Q: The target is the transcriptional regulatory protein SpaR, or a domain of it, with this sequence: MAKILAVDDEKDILVLIQNILRRDQHQVDILDHVHGQPPDVFQGYDLILLDVMMPDIDGFELCKQIRPLVDCPILFLTAKTEEEAIVKGLITGGDDYITKPFGVRELSARVNAHLRRERRDKHQSKRVISGFLFHFDSKEVFINNNKLNLTKNEYKICEFLAQHKGRTFSREQIYEEIYGLEGNALYSTITEFIRTIRKKCKEHNADPIKTVWGVGYKWE

The starting design is an 87-residue minibinder: MPPEDREELEEIRRGFIELADAIPNPKSSNVARQFTELLVEDLLGGEVDPRVLRQAIADFRKYFMRQLNPSQQRRAERLFRRMEALV

The predicted pose of the binder on its target:
Amino acid sequence: MAKILAVDDEKDILVLIQNILRRDQHQVDILDHVHGQPPDVFQGYDLILLDVMMPDIDGFELCKQIRPLVDCPILFLTAKTEEEAIVKGLITGGDDYITKPFGVRELSARVNAHLRRERRDKHQSKRVISGFLFHFDSKEVFINNNKLNLTKNEYKICEFLAQHKGRTFSREQIYEEIYGLEGNALYSTITEFIRTIRKKCKEHNADPIKTVWGVGYKWE
Amino acid sequence: MPPEDREELEEIRRGFIELADAIPNPKSSNVARQFTELLVEDLLGGEVDPRVLRQAIADFRKYFMRQLNPSQQRRAERLFRRMEALV
């Protein structure tokens, strides 16, 4: 189930879109006019269907206005080949377009494909980095099918360094990642965490964190 | 779906498509055709909740009738009654 917004000045096409996508268990809100609407009306959706040619506002201008506020795919509804060329210049990696008149199955398939792609990208909950399996949702790390017994802060350090594999971070940069700018712990606490993480990894014949003397630490 | 109901549904589909093709506005004509195909697929499949299907028919009726002259409206009303009887 996904939450979808459809924006078009033609009410009959909005009602058709609602009926098509309700078969897939989606909640579809419709908007048949944009003028006077607060910008937050566009927030909280998994996907937006946006008509290109509306009389009260250019759909391309609307997209530019709302793009900083939304991170979901925008599927443009376009009537003509000339509009397709303009839309292609505006599409980012997650966006697409659909030519009117669209097939019932075409609309459903295109919407669901984009929703599946977004869920995979947002729900990549596991990743292998240097032979370590990170479970990002549960905050767990495994090597050779054995769970590393990391504390909360030890896990945070491993996750941060591993996600930036090959980059060197100072002790102070690691500290700020864990505690933020208002932490009261000593920077030497990071050194102790690194020592403990190394000890736990060596129990499984692994040594993923390297000291770059005079600079900091990196994941290899 | 029983064979006699499939034949009835095909007659209903053709009736709606003929009326849709008579709509002067091409966008409204296309929407009417697409709604017809949606409802026909729903009825043939038999897996759509009857309440959802009745709401879709009501939505289609509301917008479709506005596109038609009185003679066409009378024909469409008969088609809607026939379609509703298949729900």

Where does it sit on the target?

A: It lies along a target helix bearing D12, I13, V15, L16, N19, I20 and R23, and reaches a neighbouring stretch from P101 to R105. The site has a hydrophobic middle and charged edges, and the binder faces it with its second and third helices. All structures and binding outcomes here are computational estimates, and none has been measured.

Q: Each step is compared with the parent sequence, the best design so far. How does predicted affinity change with L to F at binder position 38?

A: Predicted affinity falls sharply. L38 nestles among the target's N19, I20, R23 and V104, whereas the variant has no reliable placement. The pocket may be too tight for a rigid ring.

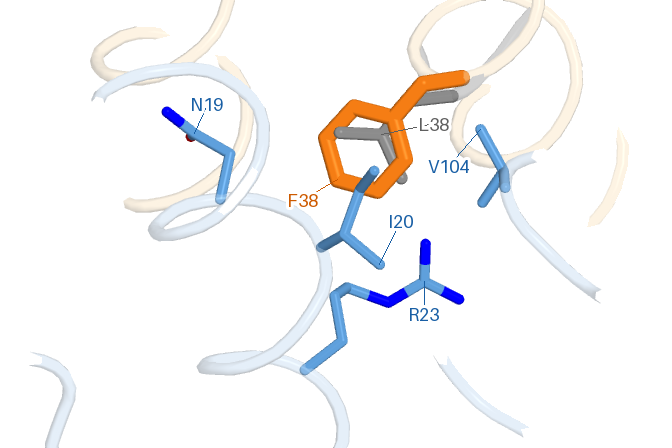
L to F at position 38 beside target N19, I20, R23 and V104, with the old side chain gray, the new one orange and target residues blue. Here and below, any dashes link polar atoms that lie close in one sampled model; a bond that most other predictions lack is treated as absent in the text.

Q: What is the effect on affinity of F to M at binder position 35?

A: Computed affinity decreases greatly. F35 rests against the target's V15, L16 and N19, and with methionine the binding arrangement becomes uncertain. A flexible chain probably cannot replace the ring's broad, flat surface.

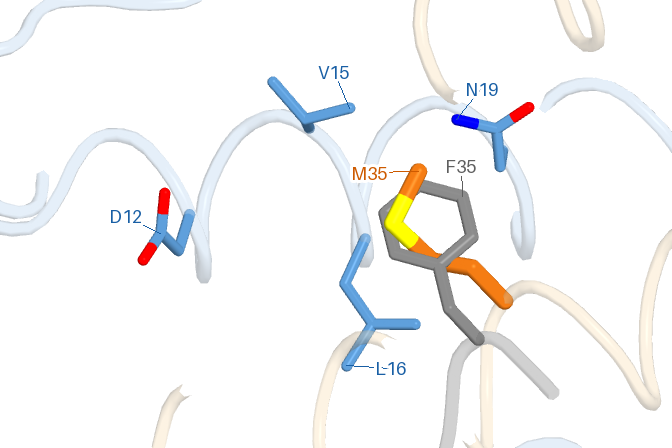
F to M at position 35, with target D12, V15, L16 and N19.

Q: Would N to Y at position 30 make a stronger or weaker binder?

A: Neither; it is predicted to be comparable. Both side chains touch target P101. Y30 adds a hydrogen bond to the backbone of target F102, but binder Q34 loses its own. Elsewhere, salt bridges form while some packing disappears, so gains and losses may cancel. The substitution is not kept.

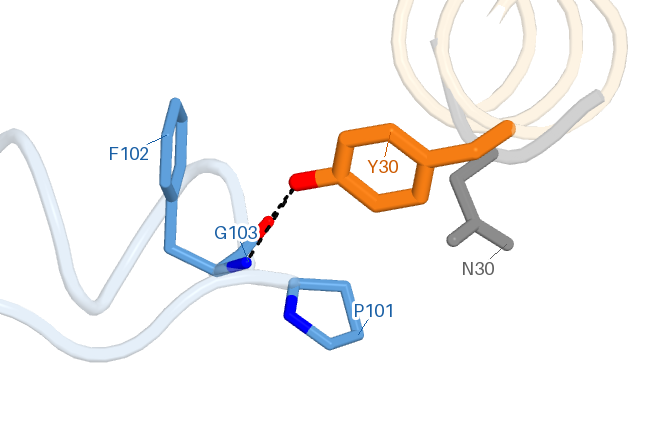
N to Y at position 30, with target P101, F102 and G103.

Q: Is A to Q at binder position 56 positive, negative or null for affinity?

A: Negative, the predictions suggest. Alanine only grazes target N19, while glutamine packs against it, and binder E41 gains a salt bridge to target R23. However, binder Q34 loses its hydrogen bond and binder Y63 leaves target K11. The longer side chain may nudge the helices out of their better fit.

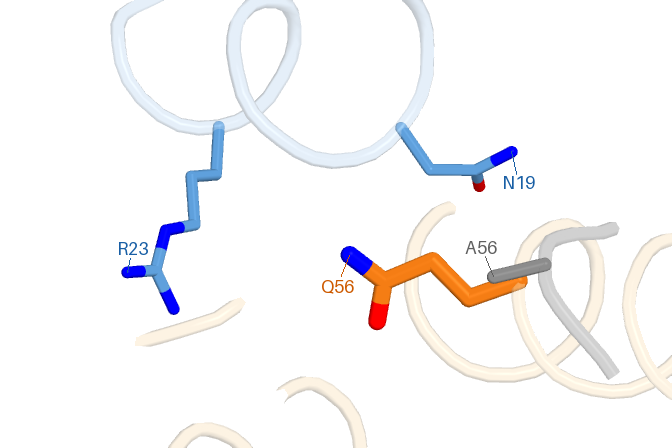
A to Q at position 56, with target N19 and R23.

Q: Describe the change in predicted affinity from D to E at binder position 59.

A: Predicted affinity falls. D59 touches target V15 and hydrogen-bonds to target N19, while the variant cannot be placed with confidence. Since the charge is unchanged, glutamate's extra length is the likely problem.

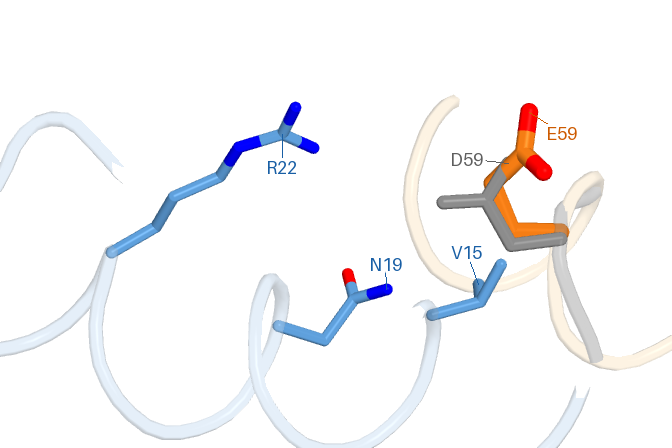
D to E at position 59, overlaid on the parent's pose, with target V15, N19 and R22.

Q: Evaluate F to L at binder position 35.

A: Modelled affinity decreases steeply. No dependable complex emerges to replace the ring's contacts with target V15, L16 and N19. Leucine is also hydrophobic, so that property alone seems insufficient here.

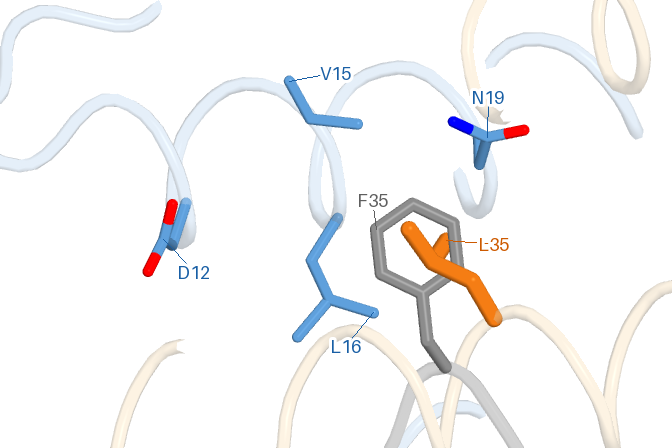
F to L at position 35, with target D12, V15, L16 and N19.

Q: With F to V at position 35, is the binder stronger or weaker?

A: Much weaker, by prediction, and its position on the target is unresolved. Valine is probably too short to span the patch that F35 covers, and its branching near the backbone also suits a helix less well.

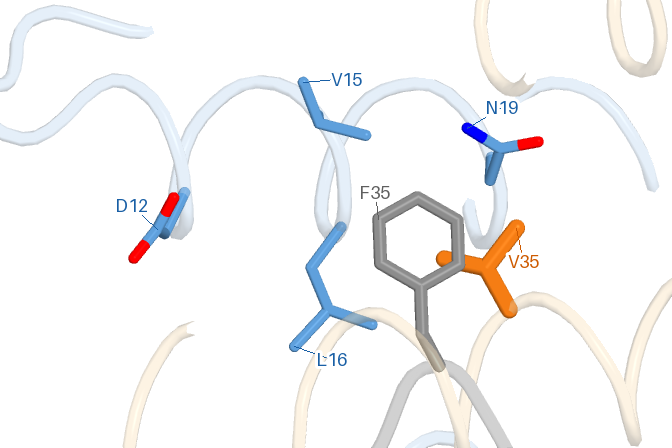
F to V at position 35, with target D12, V15, L16 and N19.

Q: How would you rate L to R at binder position 38?

A: Strongly negative in the predictions, with no trustworthy binding arrangement. Arginine would bring a positive charge to where leucine meets the target's hydrophobic I20 and V104, and target R23 could repel it as well.

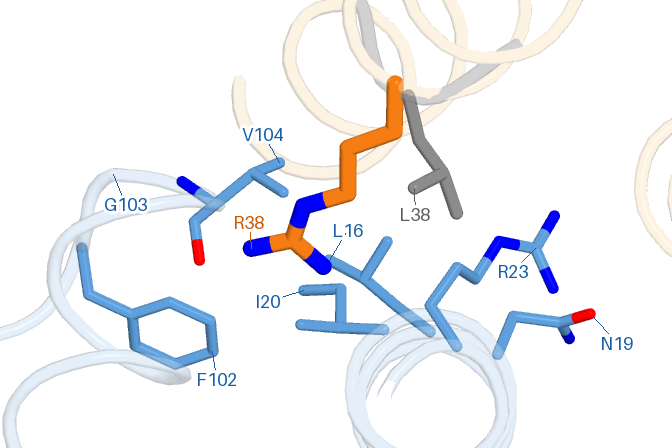
L to R at position 38, overlaid on the parent's pose, with target residues including N19, I20, R23 and V104.

Q: What happens to predicted affinity with Y to W at binder position 63?

A: Predicted affinity falls a long way. Y63 lies against target K11, D12 and V15, but the variant finds no convincing fit. Tryptophan's double ring may be too bulky for this edge of the site.

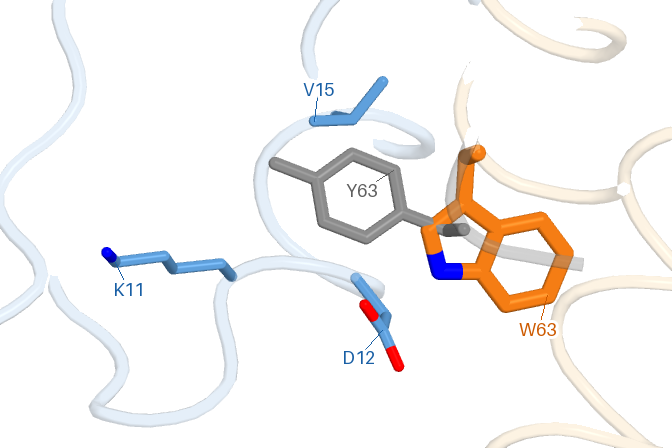
Y to W at position 63, with target K11, D12 and V15.

Q: What effect does V to H at binder position 31 have?

A: Expected affinity decreases markedly. V31 tucks against target D12, I13 and L16, while histidine leaves the docking uncertain. A larger, more polar side chain plausibly fits poorly in that mostly hydrophobic space. The starting design is still the parent sequence.

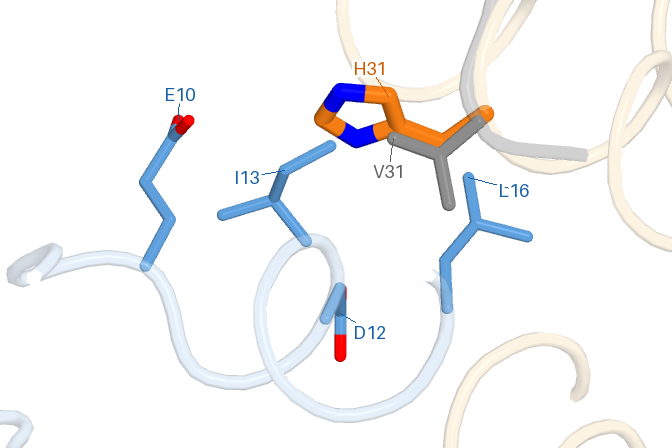
V to H at position 31, with target E10, D12, I13 and L16.

Q: Would you call the binder stronger or weaker with F to Y at position 35?

A: Stronger, as modelled, and this becomes the parent sequence. Y35 keeps the contacts with target L16 and N19 but gives up V15. Binder E37, V48 and V52 now reach target V104, R23 and R22, respectively, while binder V31 loses its packing. Given the results for methionine, leucine and valine, an aromatic ring seems to matter, and the added hydroxyl may favor a slightly different seating.

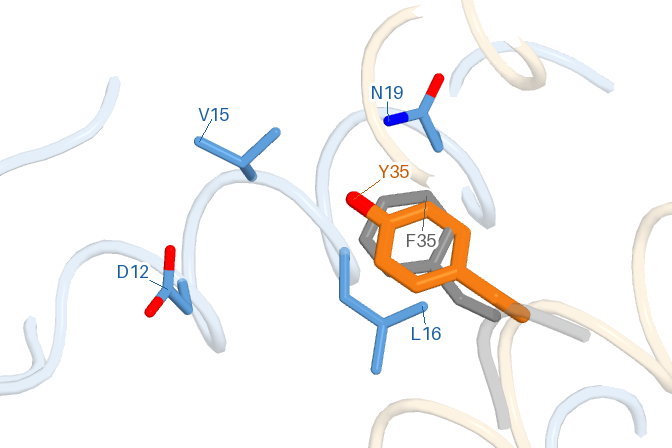
F to Y at position 35, with target D12, V15, L16 and N19.

Q: Rate Q to Y at binder position 34 for affinity.

A: Heavily negative, as computed. Q34 leans on target L16 and hydrogen-bonds to the backbone of target F102, whereas the variant has no well-defined placement. Tyrosine probably cannot reproduce the amide's bond within the same space.

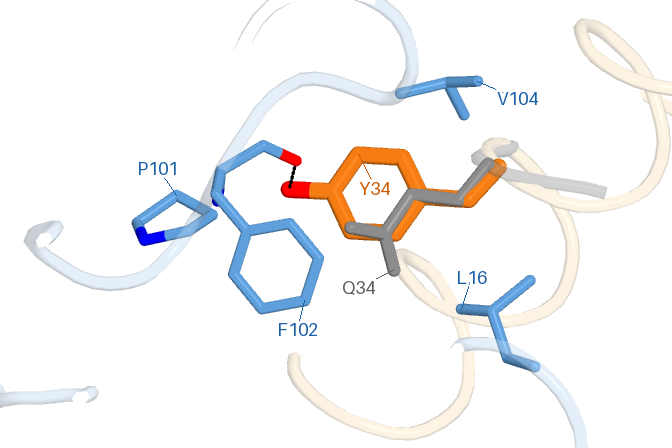
Q to Y at position 34, with target L16, P101, F102 and V104.

Q: How does predicted affinity respond to L to K at binder position 38?

A: Predicted affinity drops sharply. Leucine's fit among target N19, I20, R23 and V104 gives way to an uncertain complex. As with arginine, the likely cost is burying a positive charge near another one.

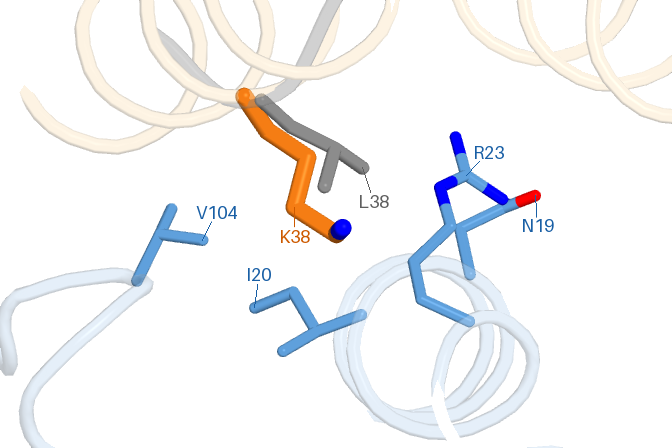
L to K at position 38, overlaid on the parent's pose, with target N19, I20, R23 and V104.

Q: Evaluate the effect of F to M at binder position 64.

A: Computed affinity increases, and M64 joins Y35 in the parent sequence. Neither the old nor the new side chain consistently touches the target, so contacts do not explain the gain. An effect on the binder's own helix packing is possible.

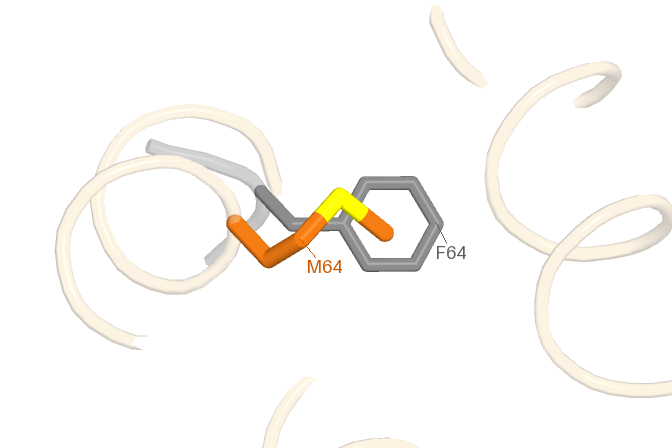
F to M at position 64, with no target residue near enough to draw.

Q: Does Y to M at position 63 give a stronger or weaker binder?

A: Stronger, by prediction, and the substitution is carried forward. In the parent sequence, Y63 touches only target D12. M63 does the same, and binder K27 picks up a contact with target E10. A slimmer, flexible side chain may let this end settle more easily, which would also fit tryptophan's poor showing.

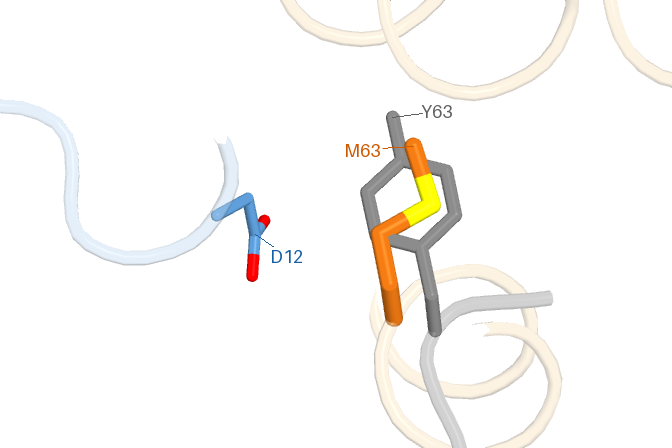
Y to M at position 63, with target D12.

Q: Is D to F at binder position 59 positive, negative or null?

A: Predicted to be strongly negative, so D59 stays. Aspartate touches target V15 and hydrogen-bonds to N19, while phenylalanine meets target D12, I13 and L16 with the binder in a different pose. The ring cannot form that hydrogen bond, which may help hold the original alignment.

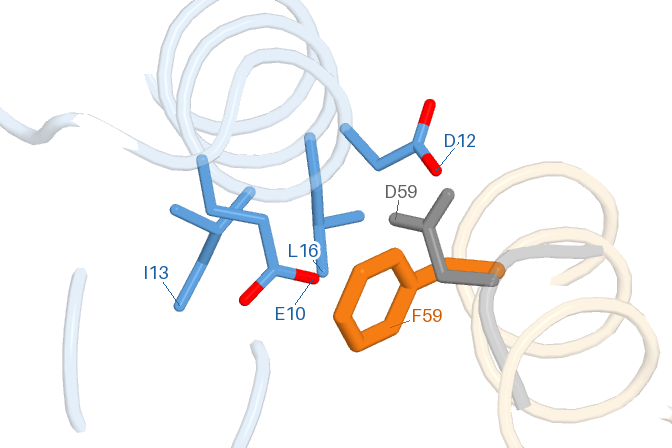
D to F at position 59, with the parent binder overlaid on the new pose beside target E10, D12, I13 and L16.

Q: Which design ranks best overall?

A: The one combining F to Y at position 35, Y to M at position 63 and F to M at position 64. It is predicted to bind far better than the start, with a confidently modelled interface. Its sequence is: MPPEDREELEEIRRGFIELADAIPNPKSSNVARQYTELLVEDLLGGEVDPRVLRQAIADFRKMMMRQLNPSQQRRAERLFRRMEALV

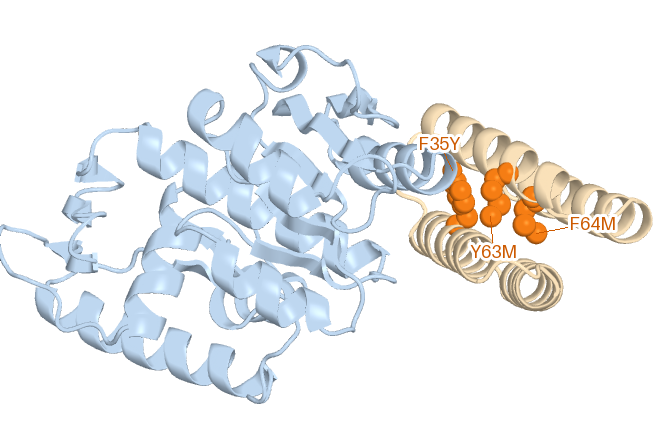
The whole final complex, with the target pale blue, the binder pale orange and side chains that differ from the start as orange spheres.

Q: What does this target want from a binder?

A: At the centre, the predictions favor leucine at binder position 38, against target I20 and V104, and an aromatic ring at 35, over target L16. Tyrosine does best of those tried, and in the final model it also hydrogen-bonds to target N19. They also favor two well-sized polar side chains, binder Q34 bonding to the backbone of target F102 and binder D59 to target N19.

Around the rim, binder E41, D42 and R66 form modelled salt bridges with target R105, R23 and D12, respectively, though no step tests them directly. Methionine is favored at binder position 63 and, without steady target contact, at 64.

The predictions disfavor a positive charge or phenylalanine at binder position 38, aliphatic replacements at 35, and the larger side chains tried at 31, 34, 56, 59 and 63. Position 30 accepts tyrosine, but with no predicted benefit.